Client: What are we starting from, and how does it sit?

Consultant: A nanobody against a vertebrate protein containing the C-terminal domain of large ribosomal subunit protein bL12. All structures and outcomes here are computed predictions about the interface, not measurements.

Client: The target sequence is MLNIPDMGMLQMAGASTRPAEGAAEADDEDVPLKLEKTHFTVRLTEIKGSDKVKLIKEVKACIPGINLVQAKKLVESLPQEIKANVVKEEAETLKASLEAAGGGVVVD

The starting nanobody, numbered sequentially, is QVQLVESGGGLVQPRGSLRLSCAASGFTVSKAMMSWYRQAPGKEREMVSTIDDDGDEINYSDSVKGRFTISRDNAKNTVYLHMNSLKPEDTAVYYCNALKGNRDPWGQGTQVTVSS

Predicted starting complex, target first:
Amino acid sequence: MLNIPDMGMLQMAGASTRPAEGAAEADDEDVPLKLEKTHFTVRLTEIKGSDKVKLIKEVKACIPGINLVQAKKLVESLPQEIKANVVKEEAETLKASLEAAGGGVVVD
Amino acid sequence: QVQLVESGGGLVQPRGSLRLSCAASGFTVSKAMMSWYRQAPGKEREMVSTIDDDGDEINYSDSVKGRFTISRDNAKNTVYLHMNSLKPEDTAVYYCNALKGNRDPWGQGTQVTVSS
Repeated sequence: MLNIPDMGMLQMAGASTRPAEGAAEADDEDVPLKLEKTHFTVRLTEIKGSDKVKLIKEVKACIPGINLVQAKKLVESLPQEIKANVVKEEAETLKASLEAAGGGVVVD
Repeated sequence: QVQLVESGGGLVQPRGSLRLSCAASGFTVSKAMMSWYRQAPGKEREMVSTIDDDGDEINYSDSVKGRFTISRDNAKNTVYLHMNSLKPEDTAVYYCNALKGNRDPWGQGTQVTVSS
């Protein structure tokens, strides 16, 4: 059975199904239990603050086992993945610490 | 005005030693992350060594680890690169870089040539 996801011009919300609209129901949208995303990837995408050194040192603190040379290189070559497959609480903690250090952060 | 001036480059024989200096003006080296880079002919600029703003962490690239030492003299507002056991592969223009706030000034570079 073909899934018809294009009833109306809907935006994708990260699920494979349309979230809210249509006179006709997509076969998979309302039948299976909605899967909640449980693991996230934290990416540093830009330098927003005025203190690159503070951001470099925070990046080094966020990634176990990297040194200052590696952290500086990472910040100078954005965008970069900081940590993958972390639970929501950890992702939000990392985002907050990196944003406080002047980073632009995306969690997805 | 912020400025970095490198000096101490020159021609040296293999296994020789050289000390590069990076004199800073317009800011204090003890409150900046200081780095040395080098660029060999036909190659991209690469980071050689870094000392953080607190001086608590010092790192080297694998190609120079054990042979080069970065140090800082706060009284002279100067950062050094002590280079030992020099090889022809170390031939490059060496650049000093500072990161302080949003500023990341570069020096003009000093040539190091290791005879082959």

Consultant: It sits against a largely helical, lysine-rich surface. The binder's acidic CDR2 faces target Lys57 and Lys60, CDR3 runs along target Ser50 and Lys52, and binder Met33 covers target Val53, Ile56 and Leu68.

Client: Would Ser35 to Arg, Asn59 to Ser and Asp104 to Glu change binding? Ser35 hydrogen-bonds to target Lys72, Asn59 to the target Leu68 backbone, and Asp104 pairs with target Lys52.

Consultant: Yes, predicted binding is weaker, with no reliable placement. Arginine near Lys72 may be repelled, but the substitutions cannot be separated.

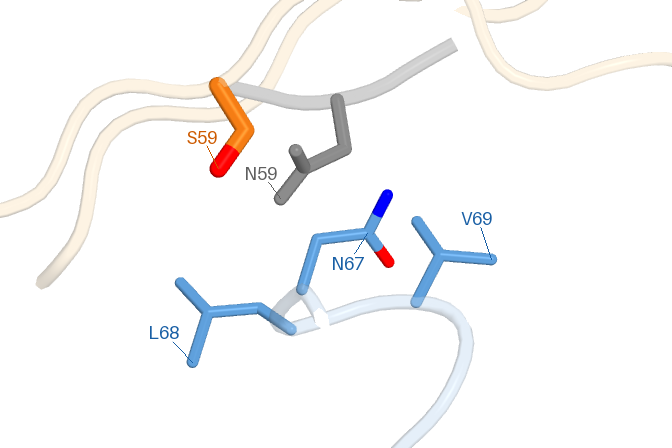
Asn59 to Ser near target Asn67, Leu68 and Val69, with the old side chain gray, the new orange and the target blue. Each close-up shows one of several predicted models, with close polar atoms joined by dashes; only those that persist from model to model count as bonds in the text.

Client: With Leu99 to Gln, would the binder hold more firmly? In CDR3, Leu99 rests against target Lys52 and Val53.

Consultant: Yes, far more firmly in the prediction, so this becomes the parent for further variants. Glutamine keeps those contacts, reaches target Ile56 and hydrogen-bonds to Lys72, while binder Asn102 gains a bond to the Lys52 backbone. A polar tip probably suits these lysines better.

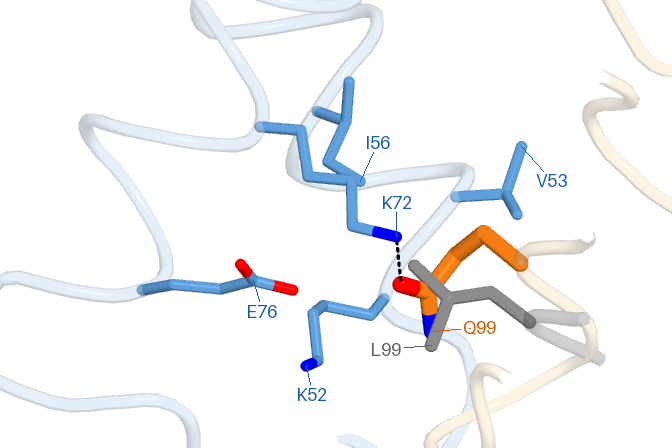
Leu99 to Gln amid target Lys52, Val53, Ile56 and Lys72.

Client: Do Met33 to Lys and Gly101 to Tyr enhance binding? Met33 now touches target Leu68 and Lys72; Gly101 bonds backbone to backbone with target Lys52.

Consultant: No, they sharply reduce predicted binding, leaving no dependable pose. Added positive charge or crowding at the backbone contact could be responsible.

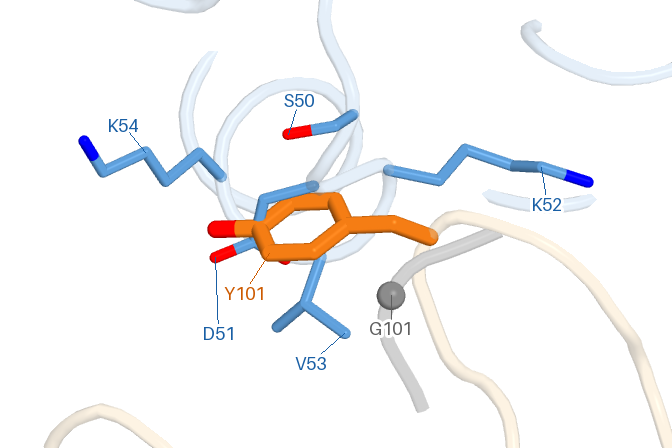
Gly101 to Tyr, overlaid on the parent's pose, near target Ser50 to Lys54.

Client: Would Asp53 to Leu, Asn102 to Arg and Asp104 to Tyr alter binding? Asp53 pairs with target Lys57, Asp104 now with Lys72, and Asn102 bonds to the target backbone at Gly49 and Lys52.

Consultant: Yes, it is predicted to be far weaker, without a settled pose. Trading acids away while adding arginine plausibly suits this positive surface poorly.

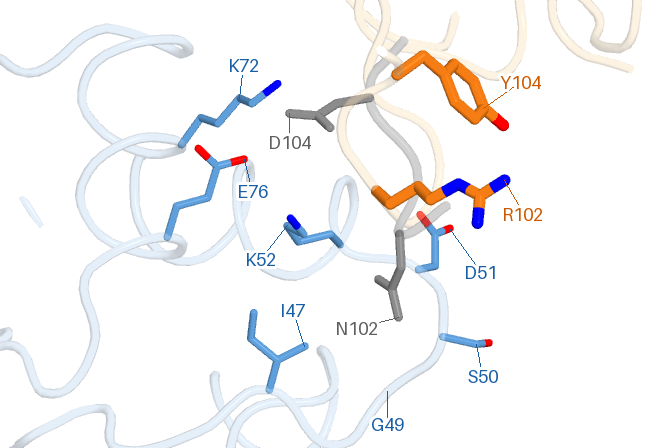
Asn102 to Arg and Asp104 to Tyr, overlaid on the parent's pose, near target Gly49, Lys52 and Lys72.

Client: Would Asp53 to Tyr alone tighten the hold? Besides pairing with target Lys57, the aspartate touches Val53.

Consultant: No, the modelled hold is far looser, and no clear pose emerges. The lost salt bridge, the ring's bulk or both may explain it.

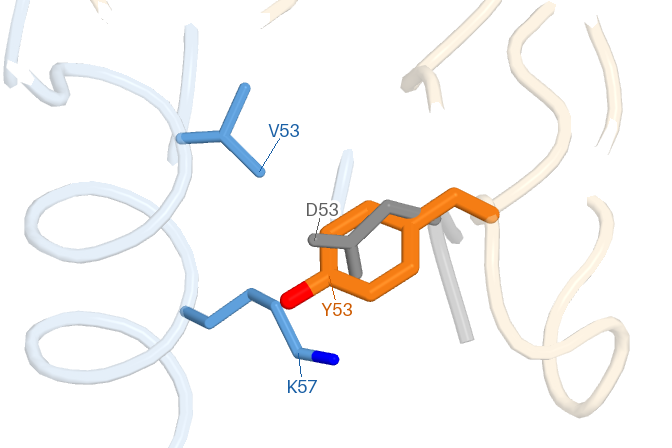
Asp53 to Tyr beside target Val53 and Lys57.

Client: Does Gly101 to Ser enhance binding? That glycine makes the backbone bond to target Lys52.

Consultant: No, predicted binding falls steeply and the placement becomes uncertain. This turn may be sensitive to side chains, though the contacts don't show why.

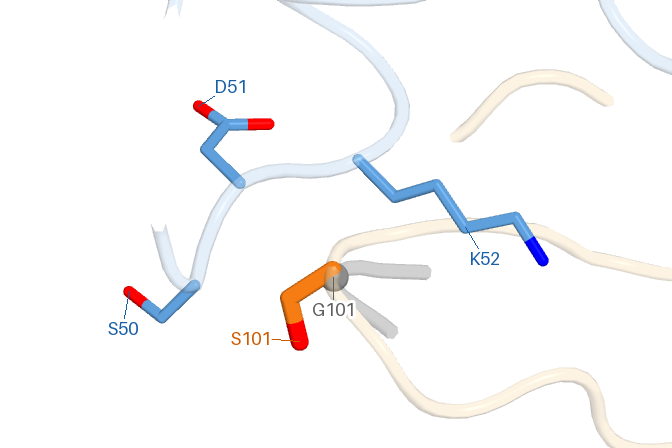
Gly101 to Ser beside target Ser50, Asp51 and Lys52.

Client: Would Ser35 to Leu with Thr50 to Tyr make a difference? Ser35 now grazes target Val69, and Thr50 lies against Leu68 and Val69.

Consultant: No, essentially none is predicted, so the parent stays. Tyr50 adds target Asn67 and a bond to the Leu68 backbone, but binder Asn59 loses those same contacts, suggesting an even exchange.

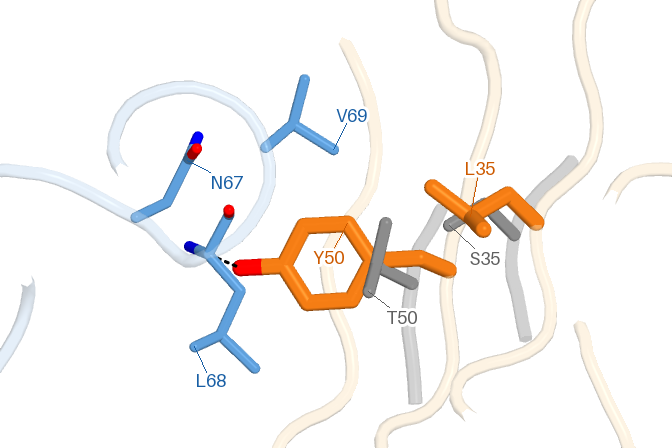
Thr50 to Tyr and Ser35 to Leu near target Asn67, Leu68 and Val69.

Client: Would Met33 to Leu, Lys100 to Tyr and Asp104 to Glu give a firmer hold? Met33 touches target Leu68 and Lys72, Lys100 has no steady contact, and Asp104 pairs with Lys72 near target Glu76.

Consultant: Yes, the computed hold is firmer, making this the parent. Leu33 keeps Leu68, Glu104 keeps the salt bridge, and Tyr100 makes no lasting contact. Binder Gln99 loses its hydrogen bond to Lys72 but rests against it. Shedding a positive charge may help, though no substitution can be credited individually.

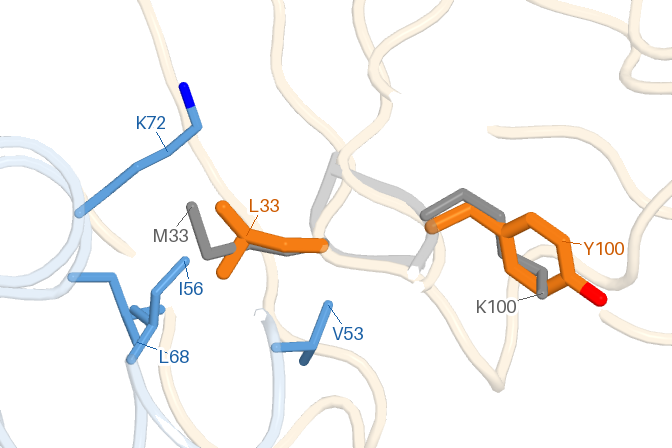
Met33 to Leu and Lys100 to Tyr, with target Val53, Ile56, Leu68 and Lys72.

Client: Do Asp54 to Asn and Gly101 to Ala enhance binding? Asp54 pairs with target Lys57, and Gly101 holds the Lys52 backbone.

Consultant: No, predicted binding is about unaltered, and neither is kept. Asn54 only brushes Lys57, while Ala101 preserves the backbone bond. Neighboring aspartates may cover for the lost charge, and a methyl apparently fits the turn.

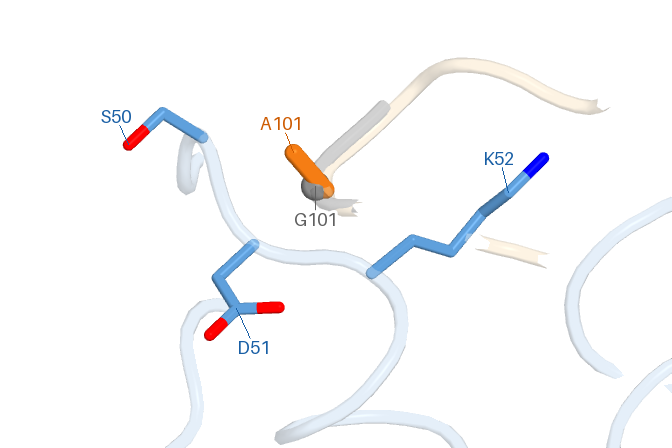
Gly101 to Ala beside target Ser50, Asp51 and Lys52.

Client: Would Glu57 to Asp with Asn59 to Leu change binding? Glu57 pairs with target Lys60 and touches Leu68; Asn59 meets Asn67 and bonds to the Leu68 backbone.

Consultant: Yes, it is predicted to be stronger, and both carry forward. Asp57 keeps the salt bridge, Leu59 gives up the hydrogen bond but reaches target Val69, and binder Leu33 shifts from Leu68 to Val53 and Ile56. The pair plausibly improves hydrophobic fit without sacrificing charge.

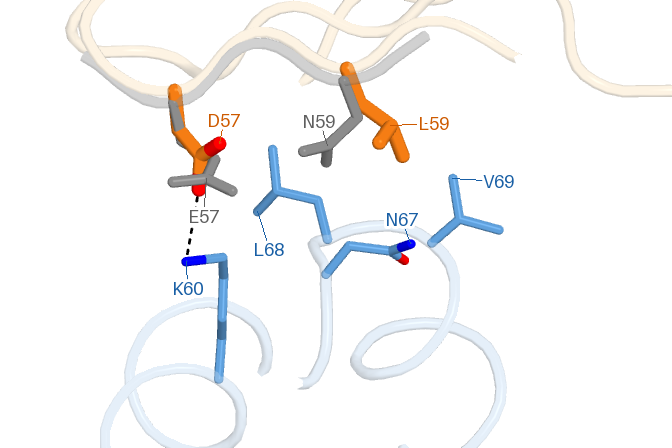
Glu57 to Asp and Asn59 to Leu near target Lys60, Asn67, Leu68 and Val69.

Client: With Asp52 to Tyr, Asp57 to Tyr and Gly101 to Ser, is the hold firmer? The aspartates pair with target Lys57 and Lys60 respectively, and Gly101 bonds to Lys52.

Consultant: No, it is predicted to be far looser, with no trustworthy pose. Lost salt bridges probably contribute, though serine was already unfavorable alone.

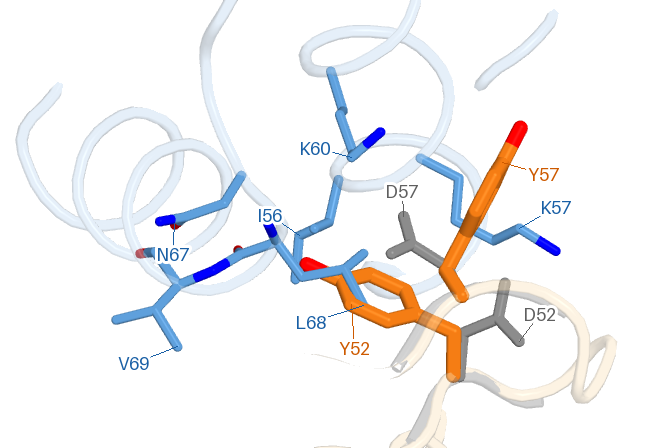
Asp52 to Tyr and Asp57 to Tyr, overlaid on the parent's pose, near target Lys57, Lys60 and Leu68.

Client: Do Leu33 to Phe, Asp57 to Asn and Glu104 to Asp enhance binding? Leu33 covers target Val53 and Ile56; the acids pair with Lys60 and Lys72 respectively.

Consultant: No, they reduce predicted binding. Phe33 reaches further, to target Lys57 and Leu68, and Asp104 keeps its salt bridge, but Asn57 hardly meets Lys60. The lost charge pair may outweigh the extra packing.

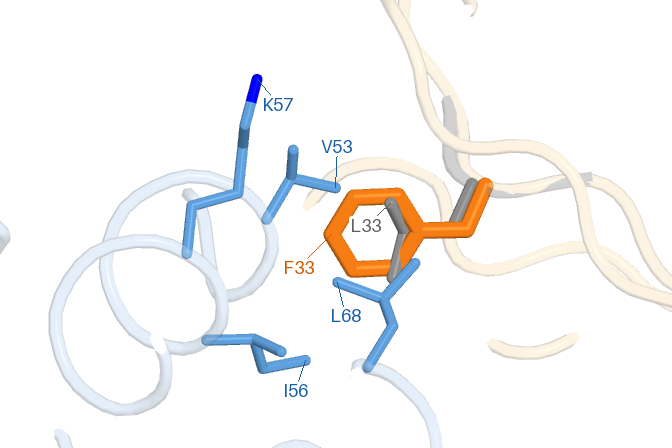
Leu33 to Phe amid target Val53, Ile56, Lys57 and Leu68.

Client: Would Gln99 to Phe shift binding? The glutamine lies against target Lys52, Val53 and Lys72.

Consultant: Yes, it is modelled as far weaker. The ring touches Lys52, Ile56 and Lys72, but binder Asn102 loses its bonds to the target backbone, suggesting that the bulk displaces CDR3.

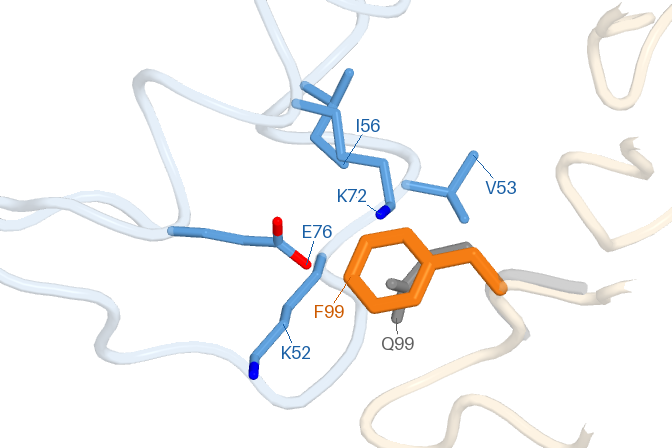
Gln99 to Phe amid target Lys52, Val53, Ile56 and Lys72.

Client: Would Lys31 to Glu, Thr50 to Asn and Glu104 to Leu firm up the hold? Lys31 skims target Val53, Thr50 skims Leu68 and Val69, and Glu104 pairs with Lys72.

Consultant: No, the predicted hold is far looser, with no consistent placement. Losing the Lys72 salt bridge is the likeliest cause, though it isn't isolated.

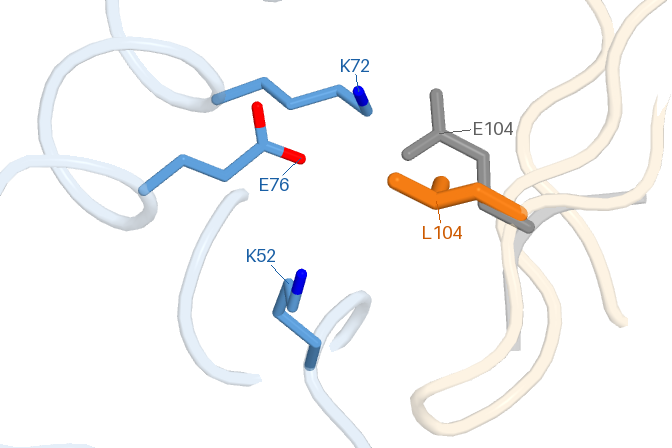
Glu104 to Leu, overlaid on the parent's pose, near target Lys52, Lys72 and Glu76.

Client: Do Asp52 to Arg and Gly101 to Val enhance binding? Asp52 contacts target Lys57 and Leu68, and Gly101 the Lys52 backbone.

Consultant: No, computed binding drops sharply, and the pose is unresolved. Arginine could repel Lys57, and branched valine could crowd the turn.

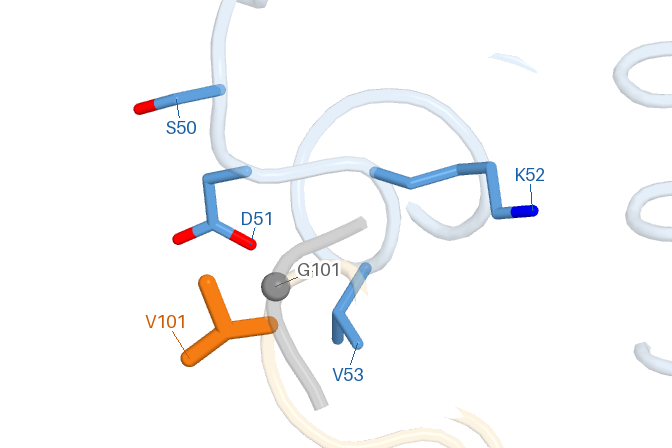
Gly101 to Val beside target Ser50 to Val53.

Client: Would Asp52 to Val, Asp57 to Ser and Glu104 to Lys affect binding? These acids pair with target Lys57, Lys60 and Lys72, in that order.

Consultant: Yes, it is expected to be far weaker, with no credible pose. The acids are gone and a lysine would face Lys72, so charge mismatch is likely.

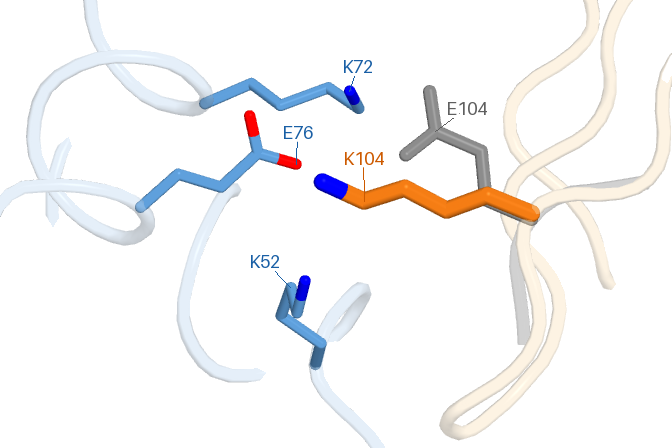
Glu104 to Lys, overlaid on the parent's pose, near target Lys52, Lys72 and Glu76.

Client: Would Asp52 to His alone hold more firmly? The aspartate pairs with target Lys57 and touches Leu68.

Consultant: No, far less firmly in the prediction. Histidine touches both but forms no salt bridge, and binder Leu33 slips off target Val53 and Ile56. Contact alone apparently cannot replace the charge.

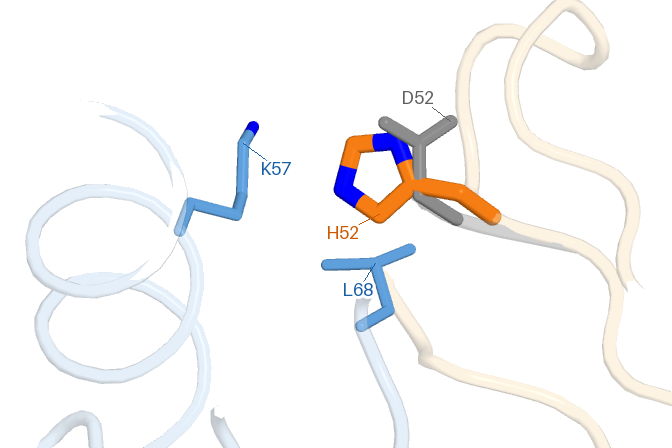
Asp52 to His beside target Lys57 and Leu68.

Client: Which design comes out best?

Consultant: The one carrying Leu33, Asp57, Leu59, Gln99, Tyr100 and Glu104, predicted to bind far better than the start, with a confidently modelled interface.

Its sequence is QVQLVESGGGLVQPRGSLRLSCAASGFTVSKALMSWYRQAPGKEREMVSTIDDDGDDILYSDSVKGRFTISRDNAKNTVYLHMNSLKPEDTAVYYCNAQYGNREPWGQGTQVTVSS

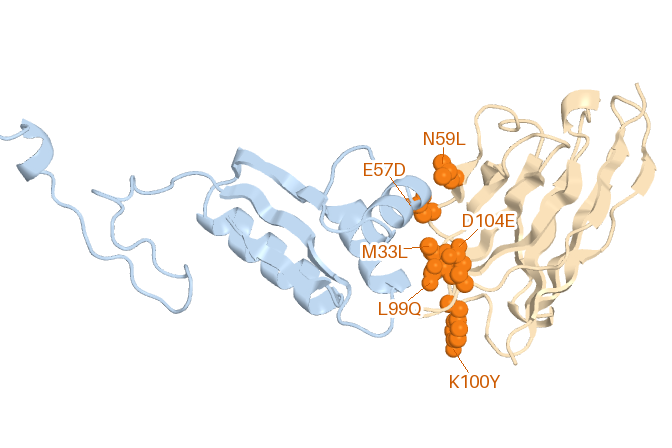
The final complex, target pale blue and binder pale orange, with side chains that differ from the start as orange spheres.

Client: So what does this target want from a binder?

Consultant: The predictions favor acids facing its lysines: binder Asp52 and Asp53 at Lys57, Asp57 at Lys60, and Glu104 at Lys72. Single substitutions support the first two, while the others rest on combined variants. Binder Asp54 seems more dispensable.

They also favor glutamine at binder position 99, glycine or perhaps alanine at 101, and Asn102 bonding to the target backbone. Leucines at 33 and 59 appear to suit target Val53, Ile56 and Val69.

They disfavor added positive charge, rings at binder positions 52, 53 and 99, and anything larger than alanine at 101.